# Reshaping a minibinder against a Tupanvirus autophagy-related protein

How do you hold on to a surface that is both oily and charged? That was the problem posed by this site on an autophagy-related protein from Tupanvirus. Hydrocarbon side chains that favor burial lay among basic and acidic groups that favor water, beside a strand offering backbone hydrogen bonds.

The target sequence: MNKNKLTLGEKCIQIYPNKIPIIVNLKNINVTNFNNKFLVENDIEMSYVLVIIRRKIRIAHNESLCMFIGNNLVDSPDLVSTFYSKYKNQNDGCLHITVCKQNIFGK

The starting minibinder, 89 residues long: SLNLSEEGLTEIEKEIAEMDDSSKLARIFEILHKEYGLTLDELIRLFAIESEELERLQEEFLEAAMKYGPKSPEAQAVFEKIMEIYNAN

Here is the predicted structure of the unmutated complex.
Amino acid sequence: MNKNKLTLGEKCIQIYPNKIPIIVNLKNINVTNFNNKFLVENDIEMSYVLVIIRRKIRIAHNESLCMFIGNNLVDSPDLVSTFYSKYKNQNDGCLHITVCKQNIFGK
Amino acid sequence: SLNLSEEGLTEIEKEIAEMDDSSKLARIFEILHKEYGLTLDELIRLFAIESEELERLQEEFLEAAMKYGPKSPEAQAVFEKIMEIYNAN
């Protein structure tokens, strides 16, 4: 074939079969020079992804953050690979995570 | 020769090469949390420290943990150095 028809995520996994491509969208968080495209190994827990993101955006330790995939709050210790299998974006083959400050009432 | 534009192949490969590969960092967090008992808050505080020595020690720690085991004397010796920096900050 003269041209690779794979999505970004599919090509990523072809090169790095044990890693998950993640795209992070920050909401209500003002950061300059944030690289929003990440690779992590498929067998890590999602909670460590949030710690990585906190480190990268250097948010104050007293700021609470939460992660969403679409409209689903990420609130379990499941592996990145579990979330990828269930929620990967069909258009680009990547896992899209929204990170926002937690300022919602605890309803 | 390929009839693909170099920019077409290069664009996808460039995008992948520009991704932040945080795999090592994630594994270090996991080992420190699960094997050494640091809380997630302690990890956040530890890795907020801007230190070239801490970054070098993180890589050394992971290498020792992978080669000799997460709780090996080799990994523990590096962990002690990491905690000296943490406790000094």

The binder's first helix lay against target L8 and K11, and the following loop paired with the strand at target K37 and L39. Its second and third helices covered the region around target Y48, V51 and I52.

All structures and outcomes were computed rather than measured, with binding judged from each variant's modelled interface. In each round, a script made one replacement in the best binder so far, which we will call the working design.

## Round 1: S22I

Carrying S22I, the binder formed a stronger predicted interaction with the target than the starting design did. In the binder's loop, S22 had made a backbone hydrogen bond with target L39 and touched I52. Isoleucine kept both and also reached target F38, V40 and V49.

Those neighbors are all hydrophobic, so a branched hydrocarbon probably filled space that the small, polar serine could not. S22I entered the working design.

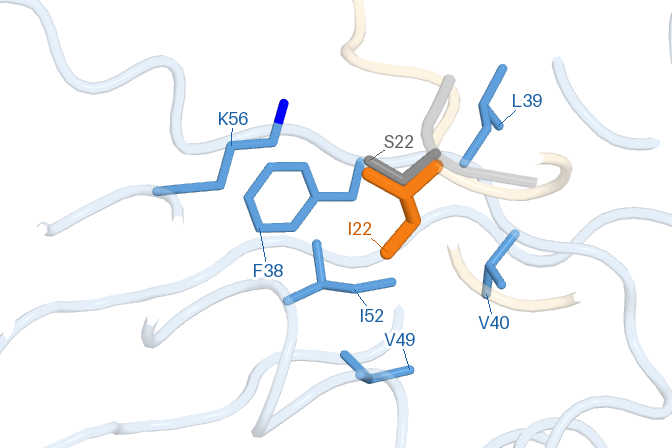
S22I among target F38, L39, V40, V49 and I52, with the old side chain gray, the new one orange and target residues blue. Here and below, any dashes link polar atoms that lie close in one sampled model; the discussion ignores those that don't recur across predictions.

## Round 2: I12Q

Here is what I12Q did to the binder: it left predicted affinity about the same. In the first helix, I12 had rested against target L8 and K11. Glutamine retained both contacts and added a hydrogen bond to the backbone of target L6. A new bond must repay the cost of displacing water, and perhaps this one only broke even. I12 stayed.

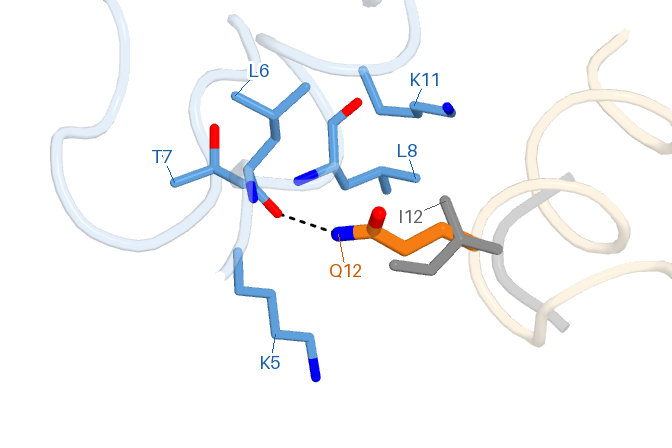
I12Q beside target L6, L8 and K11.

## Round 3: E55D

Under E55D, computed affinity for the target held steady. E55, in the binder's fourth helix, had only grazed target R55, and the shorter aspartate made no lasting contact. There was apparently little to lose, and the working design kept E55.

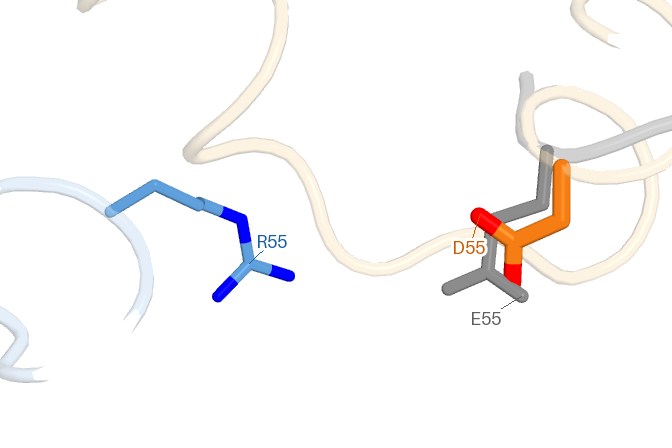
E55D near target R55.

## Round 4: D20E

When the binder took on D20E, its predicted engagement with the target was preserved. Loop residue D20 had made backbone hydrogen bonds with target K37 and L39, leaned on F38 and formed a salt bridge with K56. Glutamate, with the same charge and one more carbon, reproduced all of this. The replacement was not adopted.

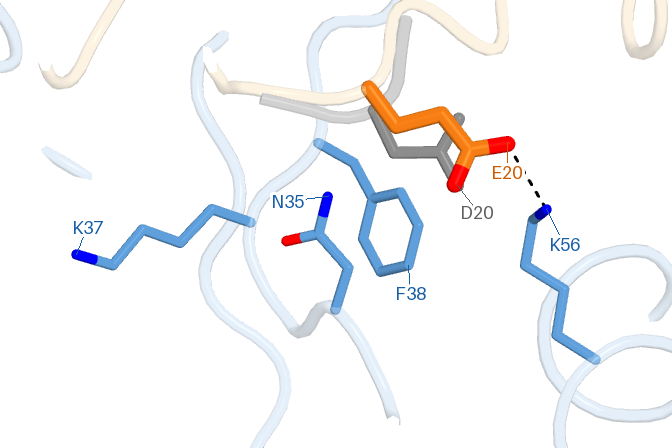
D20E with target K37, F38 and K56.

## Round 5: E15R

With E15R engineered in, the binder was predicted to be an essentially unchanged partner. E15, in the first helix, had touched target L8 and K37 and formed a salt bridge with that lysine. Arginine retained only L8. Even a charge reversal was tolerated, suggesting that the salt bridge contributed little. The working design kept its glutamate.

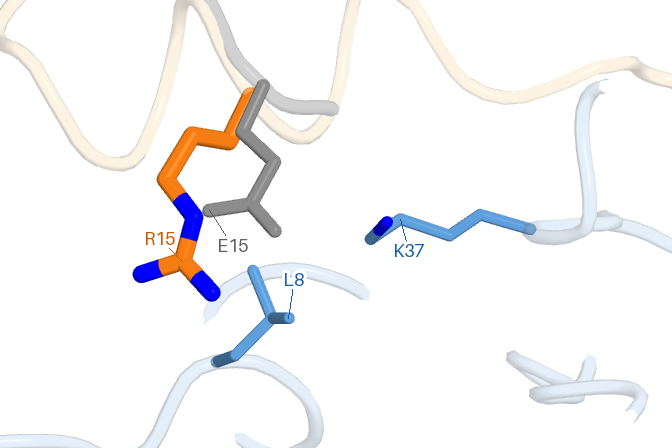
E15R beside target L8 and K37.

## Round 6: E15S

The computed verdict on E15S was that it was inconsequential. Serine gave up the glutamate's salt bridge and merely brushed target L8 and K37. With acidic, basic and small neutral residues all faring alike, neither charge nor length seemed to matter much at binder position 15. Again, E15 stayed.

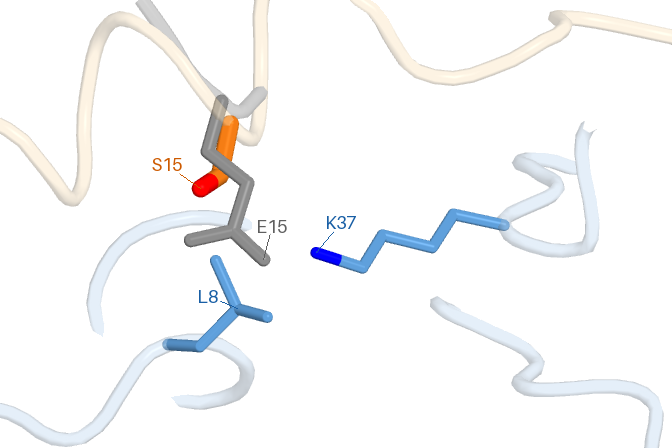
E15S near target L8 and K37.

## Round 7: F29T

Carrying F29T, the binder made a stronger modelled interaction than the working design did. In the second helix, F29 had lain against target Y48, V51 and I52. Threonine kept the first two and lost I52, while binder F47 gained a contact with target V51.

Why would a smaller residue help against a hydrophobic surface? The ring may have crowded the interface, and removing it may have let the neighboring helix settle closer. F29T was carried forward alongside S22I.

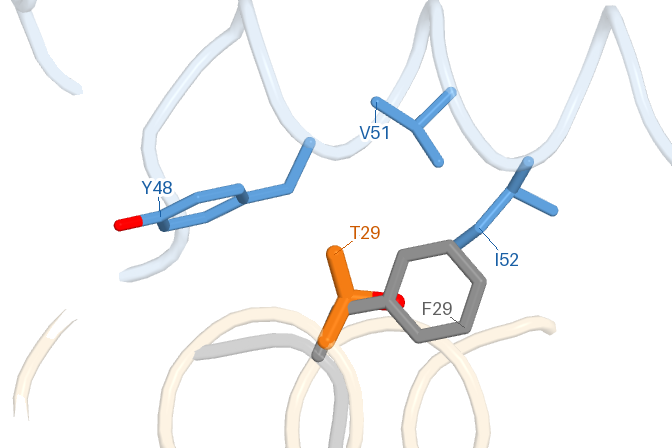
F29T against target Y48, V51 and I52.

## Round 8: Y36K

Y36K lowered the binder's predicted affinity sharply. Neither tyrosine nor lysine at this second-helix position made a persistent contact with the target. Elsewhere, binder R27 lost touch with target I44, and binder Q58 lost a hydrogen bond to target R55.

These small changes did not readily explain so large a drop. The tyrosine may have supported the binder's own fold in a way that a flexible, charged lysine could not. Y36 was retained.

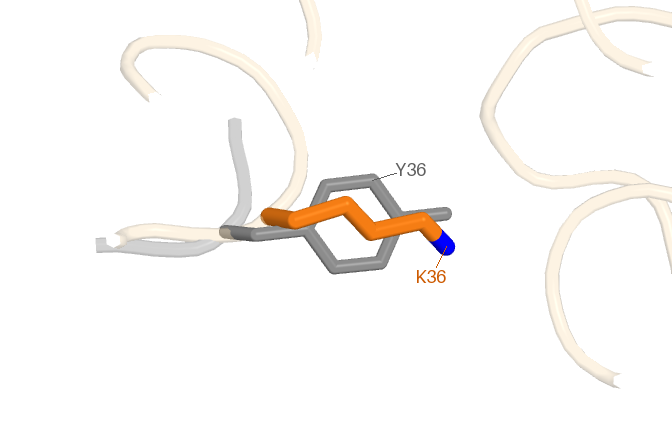
Y36K, with no target residue close enough to be drawn.

## Round 9: M19Q

Under M19Q, predicted affinity hardly moved. M19, in the binder's loop, had reached target C12, P21, K37, F38 and L39. The similarly sized but polar glutamine kept only K37 and L39. The methionine's wider reach thus seemed dispensable, although the working design kept it.

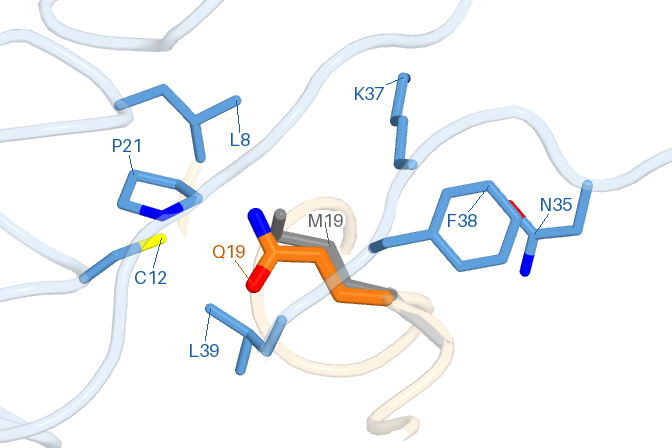
M19Q among target C12, P21, K37, F38 and L39.

## Round 10: L40T

With L40T, the binder's engagement was expected to be preserved. L40, in the third helix, had rested on target Y48, whereas threonine only skimmed V51. Meanwhile, binder M19 traded a contact with target P21 for one with L8. Other binder residues also met Y48, which may have made the leucine expendable. The replacement was set aside.

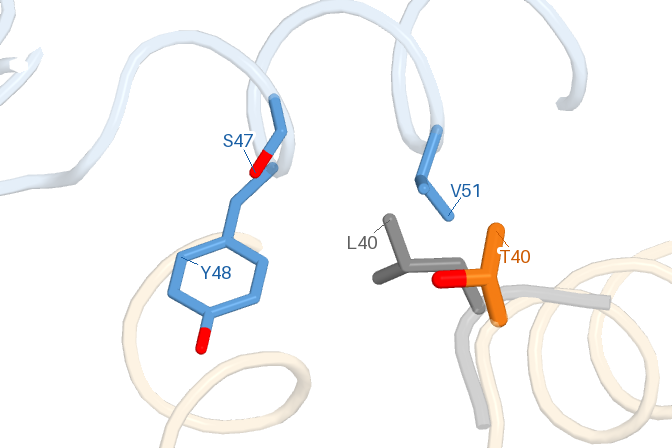
L40T near target Y48 and V51.

## Round 11: H33W

Once H33W was engineered in, the binder was predicted to be a far looser partner. H33, in the second helix, had sat against target Y48. With tryptophan there, the binder could not be placed reliably, so we had no trustworthy new contacts to compare. The larger double ring may not have fitted beside the tyrosine, but that remained an inference. H33 stayed.

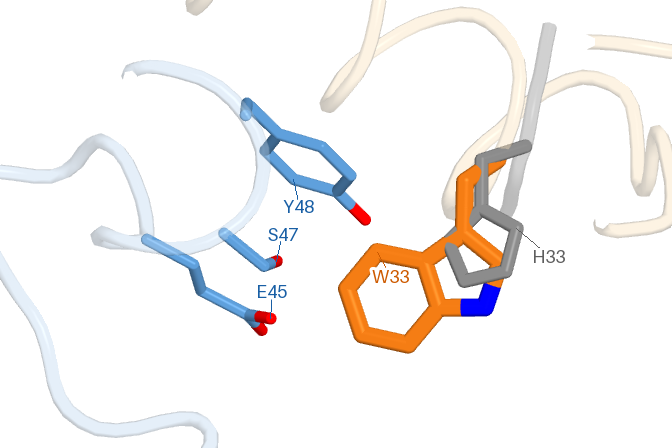
H33W, with the variant laid onto the earlier design's pose, beside target E45, S47 and Y48.

## Round 12: E30K

For E30K, the computed verdict was beneficial. In the second helix, E30 had touched only target Y48. Lysine kept that contact, added target I44 and formed a salt bridge with D43, while binder R27 let go of target I44.

Target E41, D43 and E45 make this region acidic. Lysine probably suited it twice over, offering a complementary charge at its tip and a hydrocarbon stem for the nonpolar neighbors. E30K joined S22I and F29T in the working design.

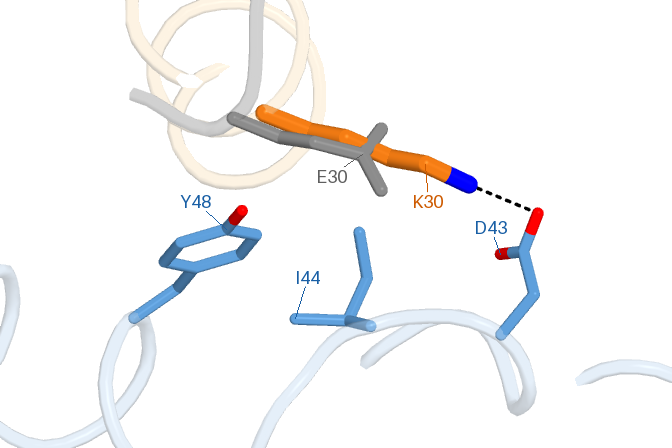
E30K with target D43, I44 and Y48.

## Round 13: E13K

E13K left the binder's predicted affinity much as it was. In the first helix, E13 had made only glancing contact with target K11, whereas lysine lay against target I15.

The neighbors shifted too. Binder I12 gained target I15, binder E15 moved its salt bridge from target K37 to K11, and binder E15 and I16 both lost target L8. This helix apparently had more than one comparable way to sit. E13K was not kept.

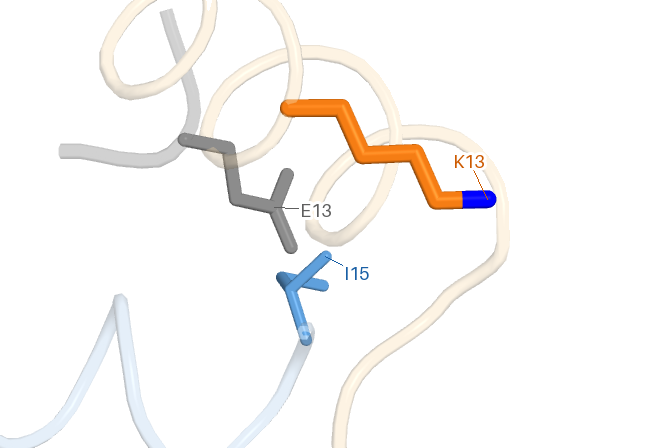
E13K near target I15, with the old binder laid onto the new pose.

## Round 14: E15R

Under E15R, now in a binder that also carried F29T and E30K, modelled affinity held steady. As before, arginine kept the contact with target L8 and gave up the glutamate's salt bridge to K37. The position seemed just as indifferent to charge in this background, and E15 remained.

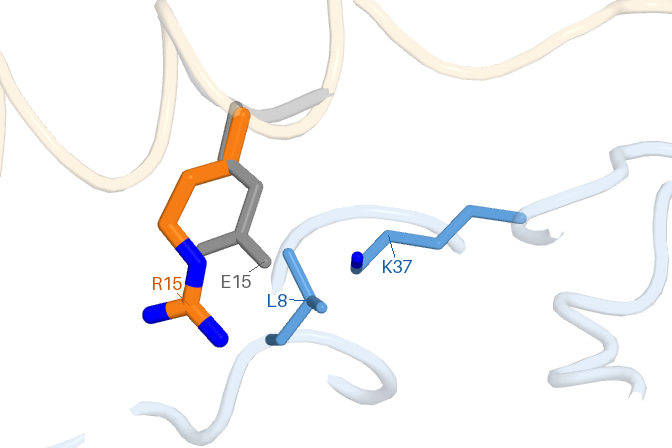
E15R alongside target L8 and K37.

## Round 15: I16Y

When the binder took on I16Y, its predicted engagement was impaired. I16, in the first helix, had nestled against target L8, K11 and C12. Tyrosine kept C12 but exchanged the other two for K37 and L39 on the target's strand. The long, rigid ring may have been unable to use the space that suited the compact isoleucine. The working design kept I16.

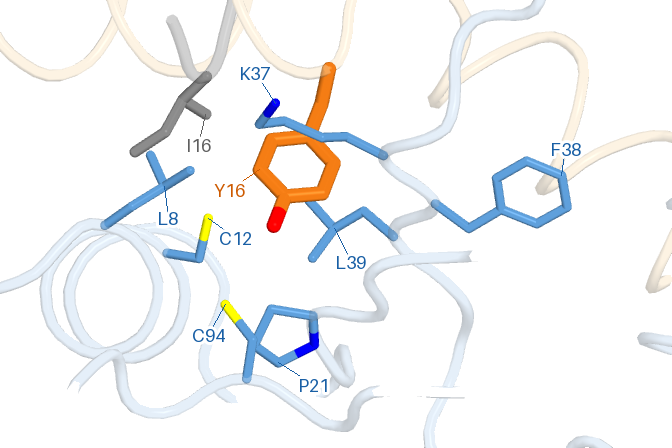
I16Y among target L8, C12, K37 and L39, with the old binder laid onto the new pose.

## Round 16: E18D

With E18D engineered in, the target was expected to find the binder an equivalent partner. E18, at the end of the first helix, had hydrogen-bonded through its backbone to target N35, and the shorter aspartate did the same. Binder K30 also gained a hydrogen bond to the backbone of target D43, with no evident benefit. E18 stayed.

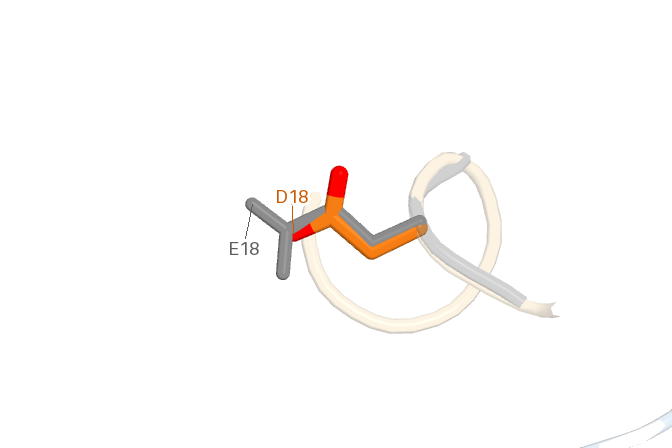
E18D, with no target residue near enough to be shown.

## Round 17: E18K

The computed verdict on E18K was neutral. Lysine reversed the charge yet kept the same backbone hydrogen bond to target N35. Because that bond did not use the binder's side chain, it made sense that glutamate, aspartate and lysine fared alike. The working design was unchanged.

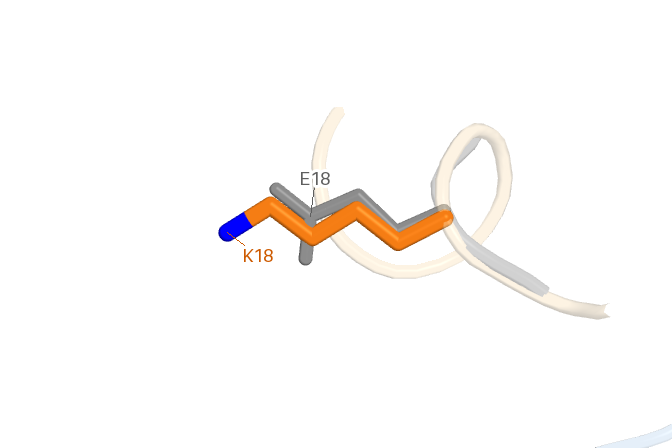
E18K, with no target residue in drawing range.

## Round 18: D20S

Carrying D20S, the binder formed a predicted interaction that matched the working design's. Serine lost the salt bridge to target K56 but kept the F38 contact and the backbone hydrogen bonds with K37 and L39. Together with D20E, this suggested that the loop position served mainly through its backbone, with the charge optional. D20 was retained.

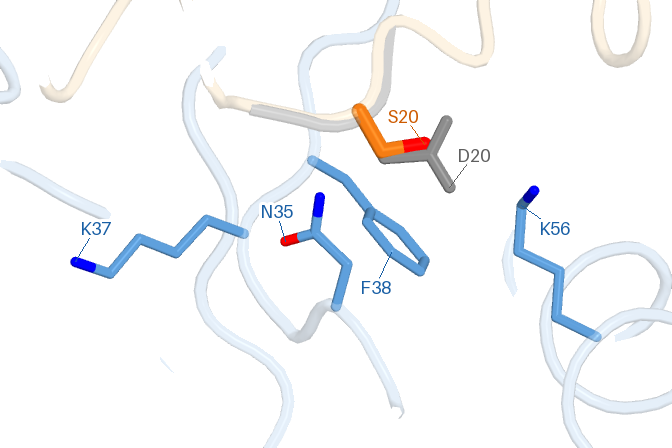
D20S with target K37, F38 and K56.

## What the predictions favored

The best design overall combined S22I, F29T and E30K. It was predicted to bind far better than the start, and its interface was modelled with confidence.

The final sequence: SLNLSEEGLTEIEKEIAEMDDISKLARITKILHKEYGLTLDELIRLFAIESEELERLQEEFLEAAMKYGPKSPEAQAVFEKIMEIYNAN

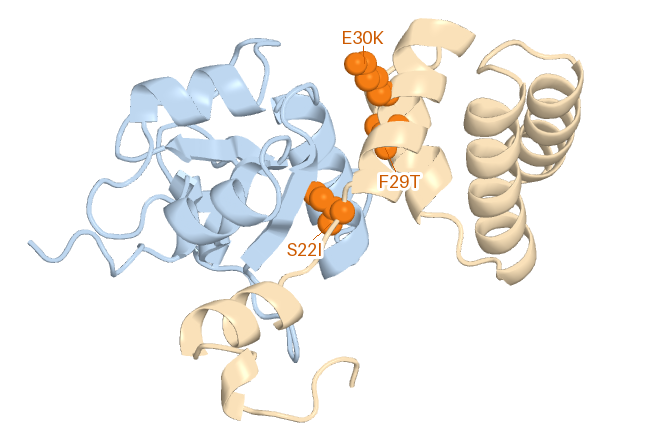
The whole final complex, with the target pale blue, the binder pale orange and side chains that differ from the start as orange spheres.

So what did this target want? The predictions favored a loop whose backbone, at binder positions 20 and 22, paired with target K37 and L39. Position 22 did better with a branched hydrophobic side chain reaching target F38, V40 and I52. Around target Y48, they favored the small threonine over phenylalanine at binder position 29, and a long, positive side chain at position 30 to meet target D43.

They were largely indifferent to the replacements tried at binder positions 12, 13, 15, 18, 19, 20, 40 and 55, even where a salt bridge was lost. Those were single changes, so the same freedom might not extend to combinations.

The things to avoid were larger aromatic residues in place of binder I16 and H33, and lysine in place of binder Y36, even though that tyrosine lay outside the interface. Overall, the predictions favored side chains sized to the available space, a positive charge facing the target's acidic patch and, probably, a well-supported fold behind them.